Interviewer: Which surface of the target does this antibody fragment cover?

Designer: Mainly two helices of a thiamine-binding protein from Actinomycetota, plus an adjoining loop and strand. The structures and outcomes are all computed predictions, with no assay behind them.

Interviewer: The target sequence is: MIVEIQVLPSPAGTPGGRWEHVEAALTLIKGSGLSYEVGPMGTSIEGEPDELWPLLRRVHEATLASGAEGVISVVKISESRLDERRTTMAQLVGPWRS

The starting design is: VH: QVQLVQSGAEVKKPGSSVKVSCKASGGSFRTFSISWVRQAPGQGLEWMGWILPKYSFTNYAQKFQGRVIITADESSNTAYMELNSLKSEDTAVYYCAKREISSSFTSSDSDFLAFDIWGQGTMVTVSS VL: DIVLTQTPLSLPVSLGDQASISCRSSQSLLNSNGNSRLHWYLQKPGQSPKLLIYKASNRASGVPDRFSGSGSGTDFTLKISRVEAEDLGVYFCSQYSGNFRTTFGAGTKLELK

Structure prediction before any mutation:
């Protein structure tokens, strides 16, 4: 299963750190132990459904716990019915990387 | 180099609480998480929970949910574990241990998901 | 939670012997990038645990090359090519799941015959 999540907290940070609330969410993703990639419009994460669904909830909530007044999250989810049809993040992006 | 120094041994009565401290030196709480792990005499290791000190994010083992409170004070580089409603089976050595969190936002994986530094342990004895 | 089963629980050895310790996981620990989230610790008598092997096969800093880790997914092995007196103690395998939970095996006591 591959997910992409973008968190849009209001505000994005504090006077002490412009992106502090977004960084809280990213820190949870880094601490998860799952394969991930930070993109310009969101962070992609690869794992099993039972790992990713709870993580998505925690990532969405992390910015509110960090002090944001509200958050909008945009989530894209890719999952295949059969294991032999799975495509990894490395397989999807590998040919296009320099 | 990072070191974790814990508070001294404690003797407690059943039904009371204990609060163990874990002070980090040689590094900042901003770059790692702190877990608490206990070991009853002659027994194995039992994970209790963790904290991300910068954000005060916590997660607890189900066995300890409702009895354990893990906190941190970033200004003193000290984490705390409070265990309430003590029973004789809570007699154990309590360790704090750290796990590094990569500072790179371009990484696709974390290199260290293991506990690389452990505190010296704190013996807590619960007896009538 | 993921259960880690270590065998044997006690391993009597003579110095200079080869030692082999098994850890089996109730679920796959394999990441999509090919790494396994399985770690090994050594706890010497009266000491805190110390990291020995991380991600199944990588030696931590300062760990002698007589220690090696192998395996992937569910079956893992820690090997000591020639046991020295400083290697005696309890070996734990450990995993970190993507739900932020850590579990440990019951431990294997490496001791002299």
């Amino acid at each position: 299963m591959i997910v992409e999540i973008q968190v849009l907290p209001s505000p994005a940070g504090t006077p002490g750190g412009r992106w502090e609330h977004v960084e809280a969410a990213l820190t949870l993703i880094k601490g998860s132990g799952l394969s991930y990639e930070v993109g310009p419009m969101g962070t992609s994460i690869e794992g099993e459904p039972d790992e990713l669904w709870p993580l998505l909830r925690r990532v969405h909530e992390a910015t509110l716990a960090s002090g944001a007044e509200g958050v909008i999250s945009v989530v894209k989810i890719s999952e295949s019915r059969l294991d032999e049809r799975r495509t990894t993040m490395a397989q999807l992006v590998g040919p296009w990387r320099s | 180099q990072v070191q974790l120094v814990q508070s001294g041994a404690e003797v407690k009565k059943p039904g009371s609480s204990v609060k163990v401290s874990c002070k980090a030196s040689g590094g900042s709480f901003r770059t790692f998480s702190i877990s608490w792990v206990r070991q009853a005499p002659g027994q194995g290791l039992e994970w209790m929970g963790w904290i991300l000190p910068k954000y005060s994010f916590t997660n607890y083992a189900q066995k300890f949910q409702g009895r354990v409170i893990i906190t941190a004070d970033e200004s003193s580089n000290t984490a705390y574990m409070e265990l309430n409603s003590l029973k004789s089976e809570d007699t154990a050595v309590y360790y704090c241990a750290k796990r590094e969190i990569s500072s790179s936002f371009t990484s696709s994986d974390s290199d260290f998901l293991a506990f690389d530094i452990w505190g010296q342990g704190t013996m807590v004895t619960v007896s009538s | 939670d993921i259960v880690l089963t270590q065998t044997p629980l006690s391993l009597p050895v003579s110095l200079g012997d080869q030692a082999s310790i098994s850890c089996r996981s109730s679920q796959s620990l394999l990441n999509s990038n090919g790494n396994s989230r399985l770690h090994w610790y050594l706890q010497k008598p009266g000491q805190s645990p110390k990291l020995l092997i991380y991600k199944a096969s990588n030696r931590a800093s300062g760990v002698p090359d007589r220690f090696s880790g192998s395996g992937s997914g569910t079956d893992f092995t820690l090997k000591i090519s020639r046991v020295e007196a400083e290697d005696l103690g309890v070996y734990f395998c450990s995993q970190y799941s993507g739900n932020f939970r850590t579990t440990f095996g019951a431990g294997t006591k490496l001791e002299l015959k």

How are residues named?

Designer: Numbering runs sequentially along each chain. Binder residues are marked heavy or light, and all others are the target's. Each variant is compared with the baseline, the best design so far.

Interviewer: Heavy Thr106, in CDR-H3, makes no steady contact. What is your verdict on T106K?

Designer: Favourable; predicted binding goes up, and this becomes the baseline. Heavy Lys106 forms a backbone-to-backbone hydrogen bond with Val38, so the benefit may come from how the loop sits rather than from charge.

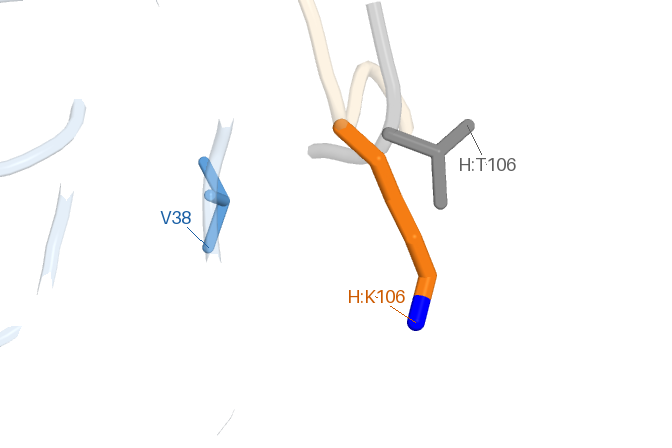
Heavy T106K beside Val38, with the old side chain gray, the new one orange and target residues blue. Each close-up shows one of several predicted models, with close polar atoms joined by dashes; some don't hold up in repeat predictions, and the text doesn't count them.

Interviewer: Heavy Tyr55, in CDR-H2, rests on Ala24 and Thr27. With Y55D, would binding stay the same?

Designer: No, it is predicted to fall sharply, and no reliable pose emerges. Aspartate probably loses the ring's packing while bringing negative charge near Glu20 and Glu23.

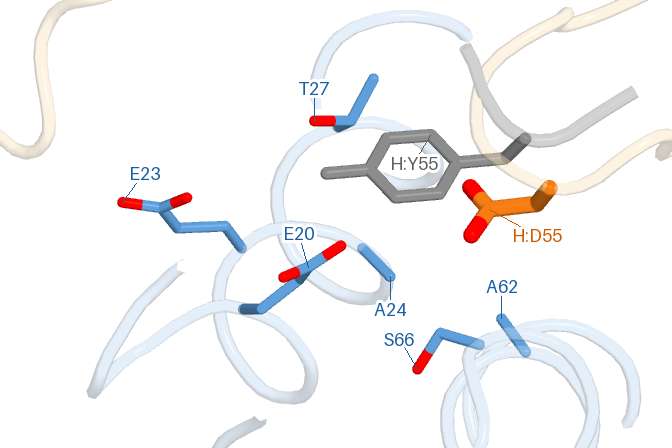
Heavy Y55D with Glu20, Glu23, Ala24 and Thr27.

Interviewer: Heavy Lys106 bonds to Val38, while light Ser97 grazes Ser32, Gly33 and Glu51. Do heavy K106S and light S97Q together keep, gain or lose binding?

Designer: They are likely to lose it. Heavy Ser106 only brushes Tyr36, and light Gln97 makes little contact. The missing Val38 bond may matter, but neither swap is tested alone.

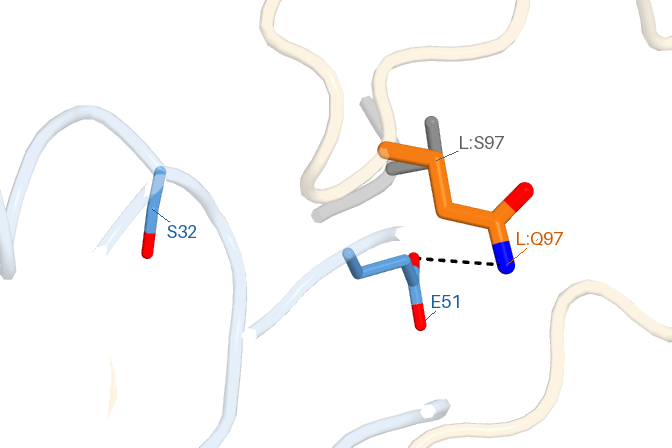
Light S97Q with the target's Ser32 and Glu51.

Interviewer: Heavy Phe105 lies against Lys30. Is F105T better, worse or the same?

Designer: Better in the predictions, so it joins the baseline. Heavy Thr105 packs against Val38 and pairs with its backbone. Heavy Ser102 trades its Lys30 bond for one to Tyr36, heavy Ser104 also bonds to Tyr36, and heavy Lys106 meets Glu37, though light Tyr96 loses some packing. Removing the ring seems to let CDR-H3 settle along the strand.

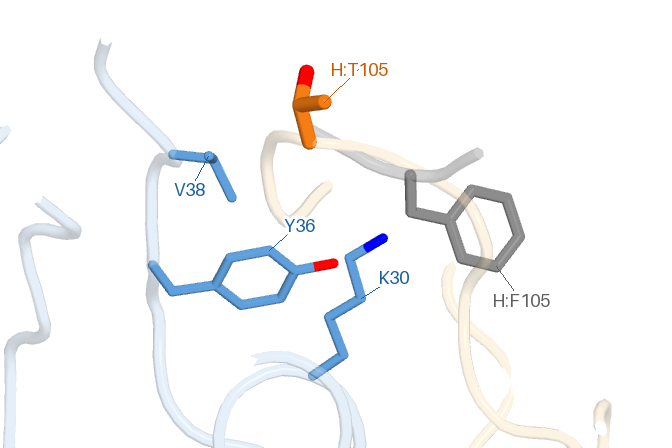
Heavy F105T with Lys30, Tyr36 and Val38.

Interviewer: Given those Val38 contacts at heavy Thr105, how do you judge T105R?

Designer: Neutral; predicted binding is about flat, and threonine stays. Arginine keeps both contacts and adds a hydrogen bond to Val38's backbone. Backbone pairing apparently matters more here than side-chain size.

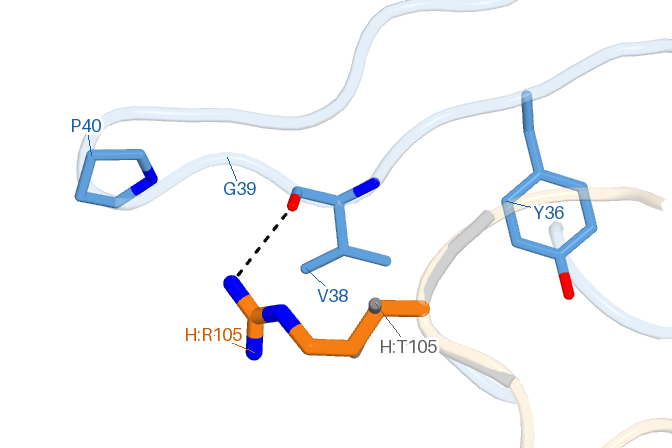
Heavy T105R with Tyr36, Val38, Gly39 and Pro40.

Interviewer: Heavy Ser107 packs on Ser35 and Tyr36, bonding to the latter's backbone through both its own backbone and its hydroxyl. Would S107M leave binding unchanged?

Designer: No, the modelled binding decreases. Methionine keeps the backbone pairing and also reaches Gly33 and Leu34, but the extra packing apparently cannot replace the hydroxyl's bond.

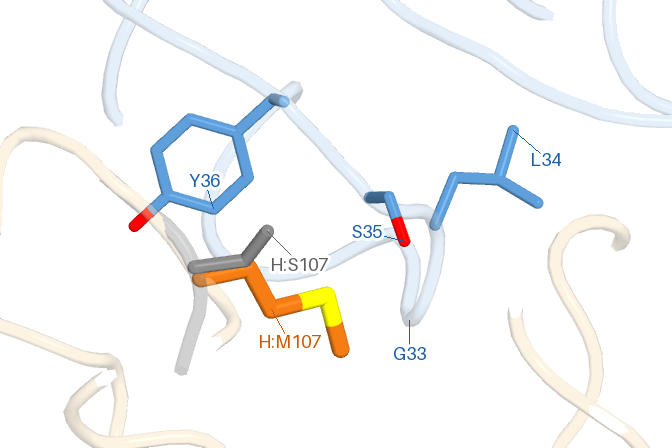
Heavy S107M with Gly33, Leu34, Ser35 and Tyr36.

Interviewer: Heavy Ile101 sits against Thr27 and Lys30. What should I expect from I101P?

Designer: A large predicted loss. Proline makes no lasting contact with the target. It probably removes useful hydrophobic cover from the helix and may also distort the loop.

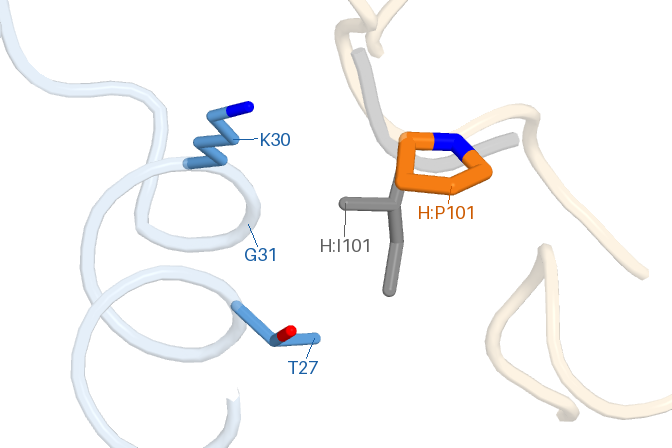
Heavy I101P with Thr27, Lys30 and Gly31.

Interviewer: Light Ser32, in CDR-L1, hydrogen-bonds to Ser35 and Glu46. How does light S32L compare?

Designer: Worse, by prediction. Leucine packs on Ser35 and Met89 but cannot make those bonds. Heavy Ile101 also leaves Lys30, and light Gly98 loses its backbone bond to Glu51. This polar spot seems to prefer a hydroxyl.

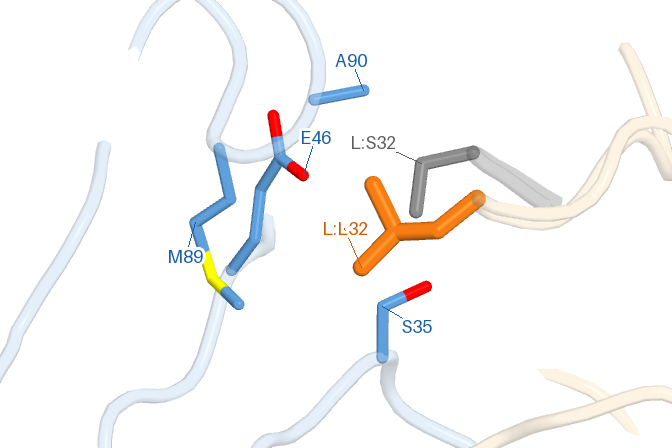
Light S32L with Ser35, Glu46 and Met89, the old binder laid onto the new pose.

Interviewer: Heavy Ser103 only grazes Lys30. What is the verdict on S103V?

Designer: Strongly unfavourable; computed binding drops far. Valine likewise grazes Lys30, while heavy Ser102 loses its Tyr36 bond and light Tyr96 regains packing. These shifts hardly explain so large a drop, though branching next to the backbone might strain the loop.

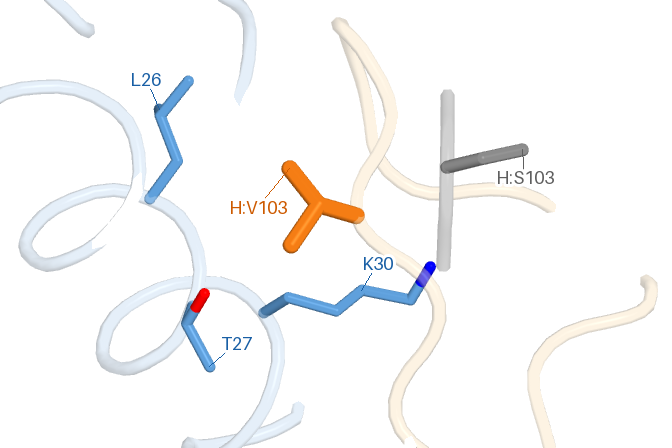
Heavy S103V with Leu26, Thr27 and Lys30.

Interviewer: Heavy Tyr55 covers Ala24 and Thr27, and light Phe100 covers Leu28, Gly31, Ser32 and Leu55. Would binding hold with heavy Y55R plus light F100L?

Designer: No, it is expected to fall steeply. Arginine forms salt bridges with Glu20 and Glu23, but leucine retains only the target's Ser32, and heavy Ile101 slips off Thr27. Lost packing plausibly outweighs the charge pairs, though the blame cannot be divided.

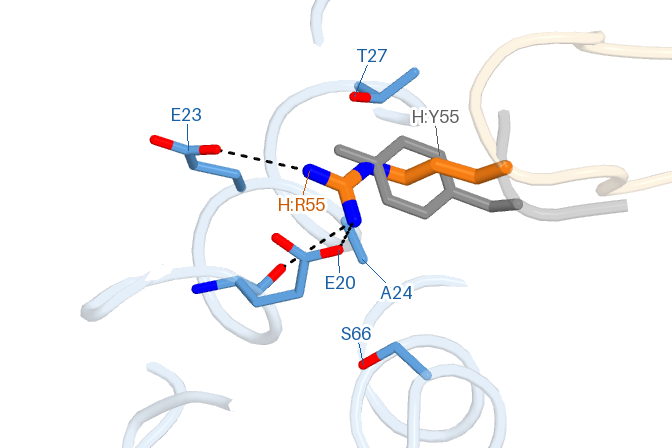
Heavy Y55R with Glu20, Glu23, Ala24 and Thr27.

Interviewer: Heavy Asn59 just brushes Arg58, and heavy Ser107 holds Ser35 and Tyr36. Do N59Q and S107H together keep, gain or lose binding?

Designer: They probably lose it, the predictions say. Glutamine gains a hydrogen bond to Arg58, while histidine keeps only the backbone pairing with Tyr36. As with methionine, the missing hydroxyl is a suspect, but two things change here.

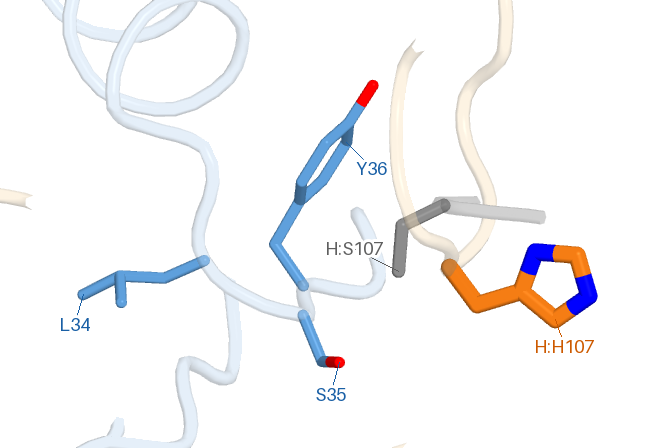
Heavy S107H with Leu34, Ser35 and Tyr36.

Interviewer: Heavy Leu52 touches Thr27, and heavy Tyr55 touches both Thr27 and Ala24. Is L52H with Y55K better, worse or the same?

Designer: Predicted to be far worse, with no dependable pose. Making both side chains more polar may undo the packing on this helix.

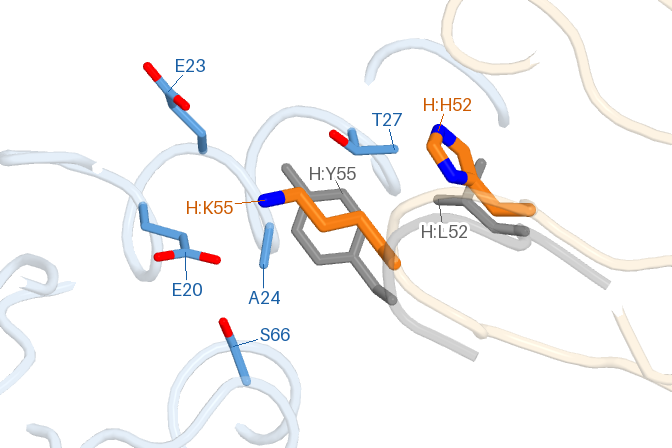
Heavy Y55K and L52H with Glu20, Glu23, Ala24 and Thr27.

Interviewer: Again heavy Leu52 is on Thr27, and heavy Ser102 bonds to Tyr36. What is your verdict on L52I with S102P?

Designer: Favourable; modelled binding rises, and both enter the baseline. Isoleucine keeps the Thr27 contact, while proline gives up the Tyr36 bond and packs on Lys30. It may also stiffen the loop in a useful shape, but neither swap can claim the credit alone.

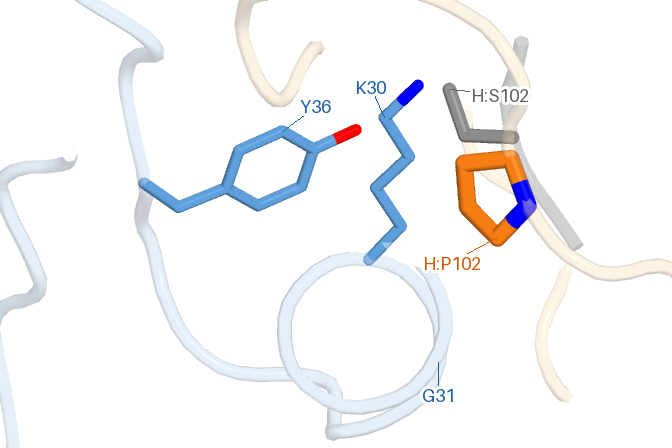
Heavy S102P with Lys30, Gly31 and Tyr36.

Interviewer: Heavy Tyr55 lies on Ala24 and Thr27, and heavy Phe57 on Ala24, Leu28 and Ala62. Would Y55R with F57L leave binding as it is?

Designer: No, it is predicted to decrease. Both keep those partners, and arginine adds a salt bridge to Glu23 and a hydrogen bond to Thr27, though light Phe100 loses Gly31. Perhaps the two rings fill this surface better than their replacements.

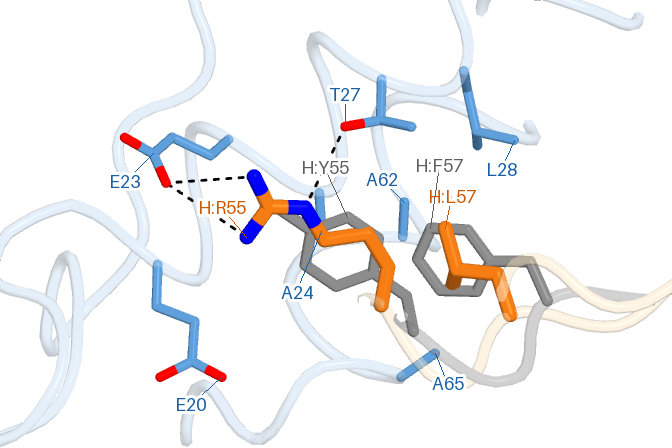
Heavy Y55R and F57L with Glu23, Ala24, Thr27, Leu28 and Ala62.

Interviewer: Heavy Trp50 makes only slight contact with Leu28 and Arg58. What is expected of W50I?

Designer: A severe loss of predicted binding, without a trustworthy pose. Its few contacts do not explain that. The large ring may support the neighbouring binder loops.

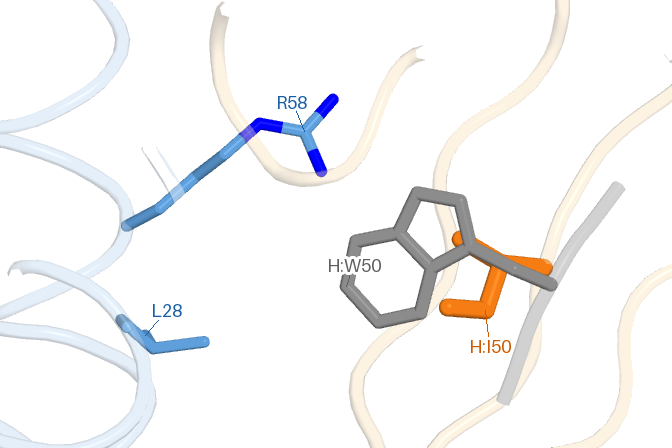
Heavy W50I with Leu28 and Arg58.

Interviewer: Back to heavy Tyr55, on Ala24 and Thr27. How does Y55I compare?

Designer: It is computed to be worse. Isoleucine touches both, and heavy Asn59 gains a bond to Arg58, but heavy Thr58 loses its own. Heavy Phe57 also leaves Ala24, and light Phe100 leaves Gly31. Hydrophobicity alone seems insufficient, and the ring may help position its neighbours.

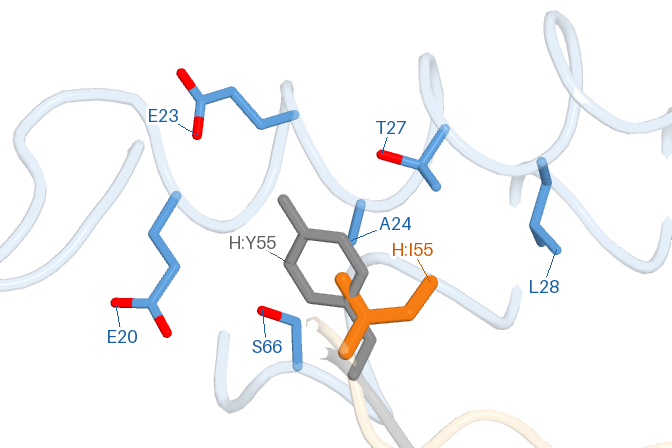
Heavy Y55I with Ala24, Thr27 and Leu28.

Interviewer: Heavy Ser103 now bonds to Lys30 through its backbone. What is the verdict on S103R?

Designer: Neutral; expected binding hardly moves, so serine stays. Arginine keeps that bond. Its tolerance suggests valine's trouble is branching rather than size, although the baselines differ.

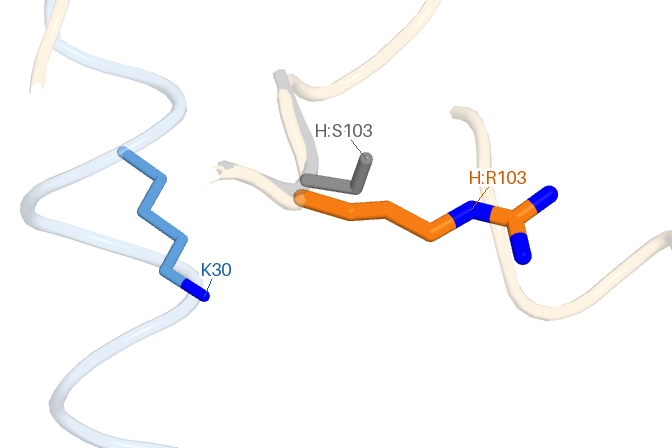
Heavy S103R beside Lys30.

Interviewer: Which design comes out best overall?

Designer: The one carrying heavy L52I, S102P, F105T and T106K. It is predicted to bind far better than the start, with moderate confidence in the interface.

Its sequence is: VH: QVQLVQSGAEVKKPGSSVKVSCKASGGSFRTFSISWVRQAPGQGLEWMGWIIPKYSFTNYAQKFQGRVIITADESSNTAYMELNSLKSEDTAVYYCAKREIPSSTKSSDSDFLAFDIWGQGTMVTVSS VL: DIVLTQTPLSLPVSLGDQASISCRSSQSLLNSNGNSRLHWYLQKPGQSPKLLIYKASNRASGVPDRFSGSGSGTDFTLKISRVEAEDLGVYFCSQYSGNFRTTFGAGTKLELK

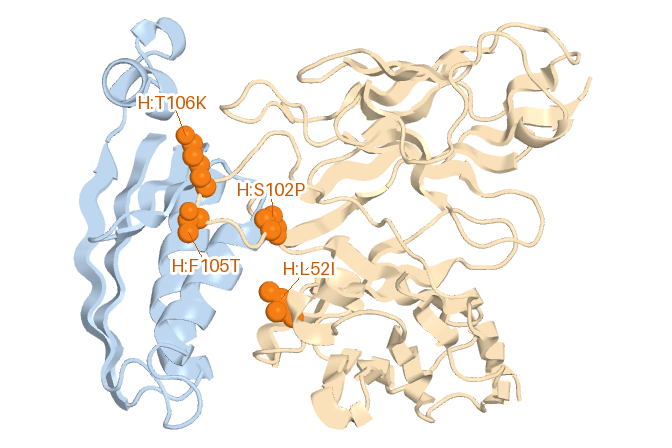
The final complex, with the target pale blue, the binder pale orange and changed side chains as orange spheres.

Interviewer: What does this target want from a binder?

Designer: The predictions favour hydrophobic cover on the helices: rings at heavy 55, heavy 57 and light 100, and aliphatic residues at heavy 52 and 101. The evidence is most direct for heavy Tyr55 and Ile101, and heavy Trp50 is worth keeping too.

Along the strand, they favour CDR-H3 backbone pairing with Tyr36 and Val38, with threonine or arginine at heavy 105 and lysine at heavy 106, despite its closeness to the like-charged Arg97. Serines suit heavy 107 and light 32, where hydroxyls make hydrogen bonds. Proline fits heavy 102, at least alongside heavy Ile52.

They argue against proline at heavy 101, valine at heavy 103, and trading rings for charges or bonding hydroxyls for hydrophobic bulk.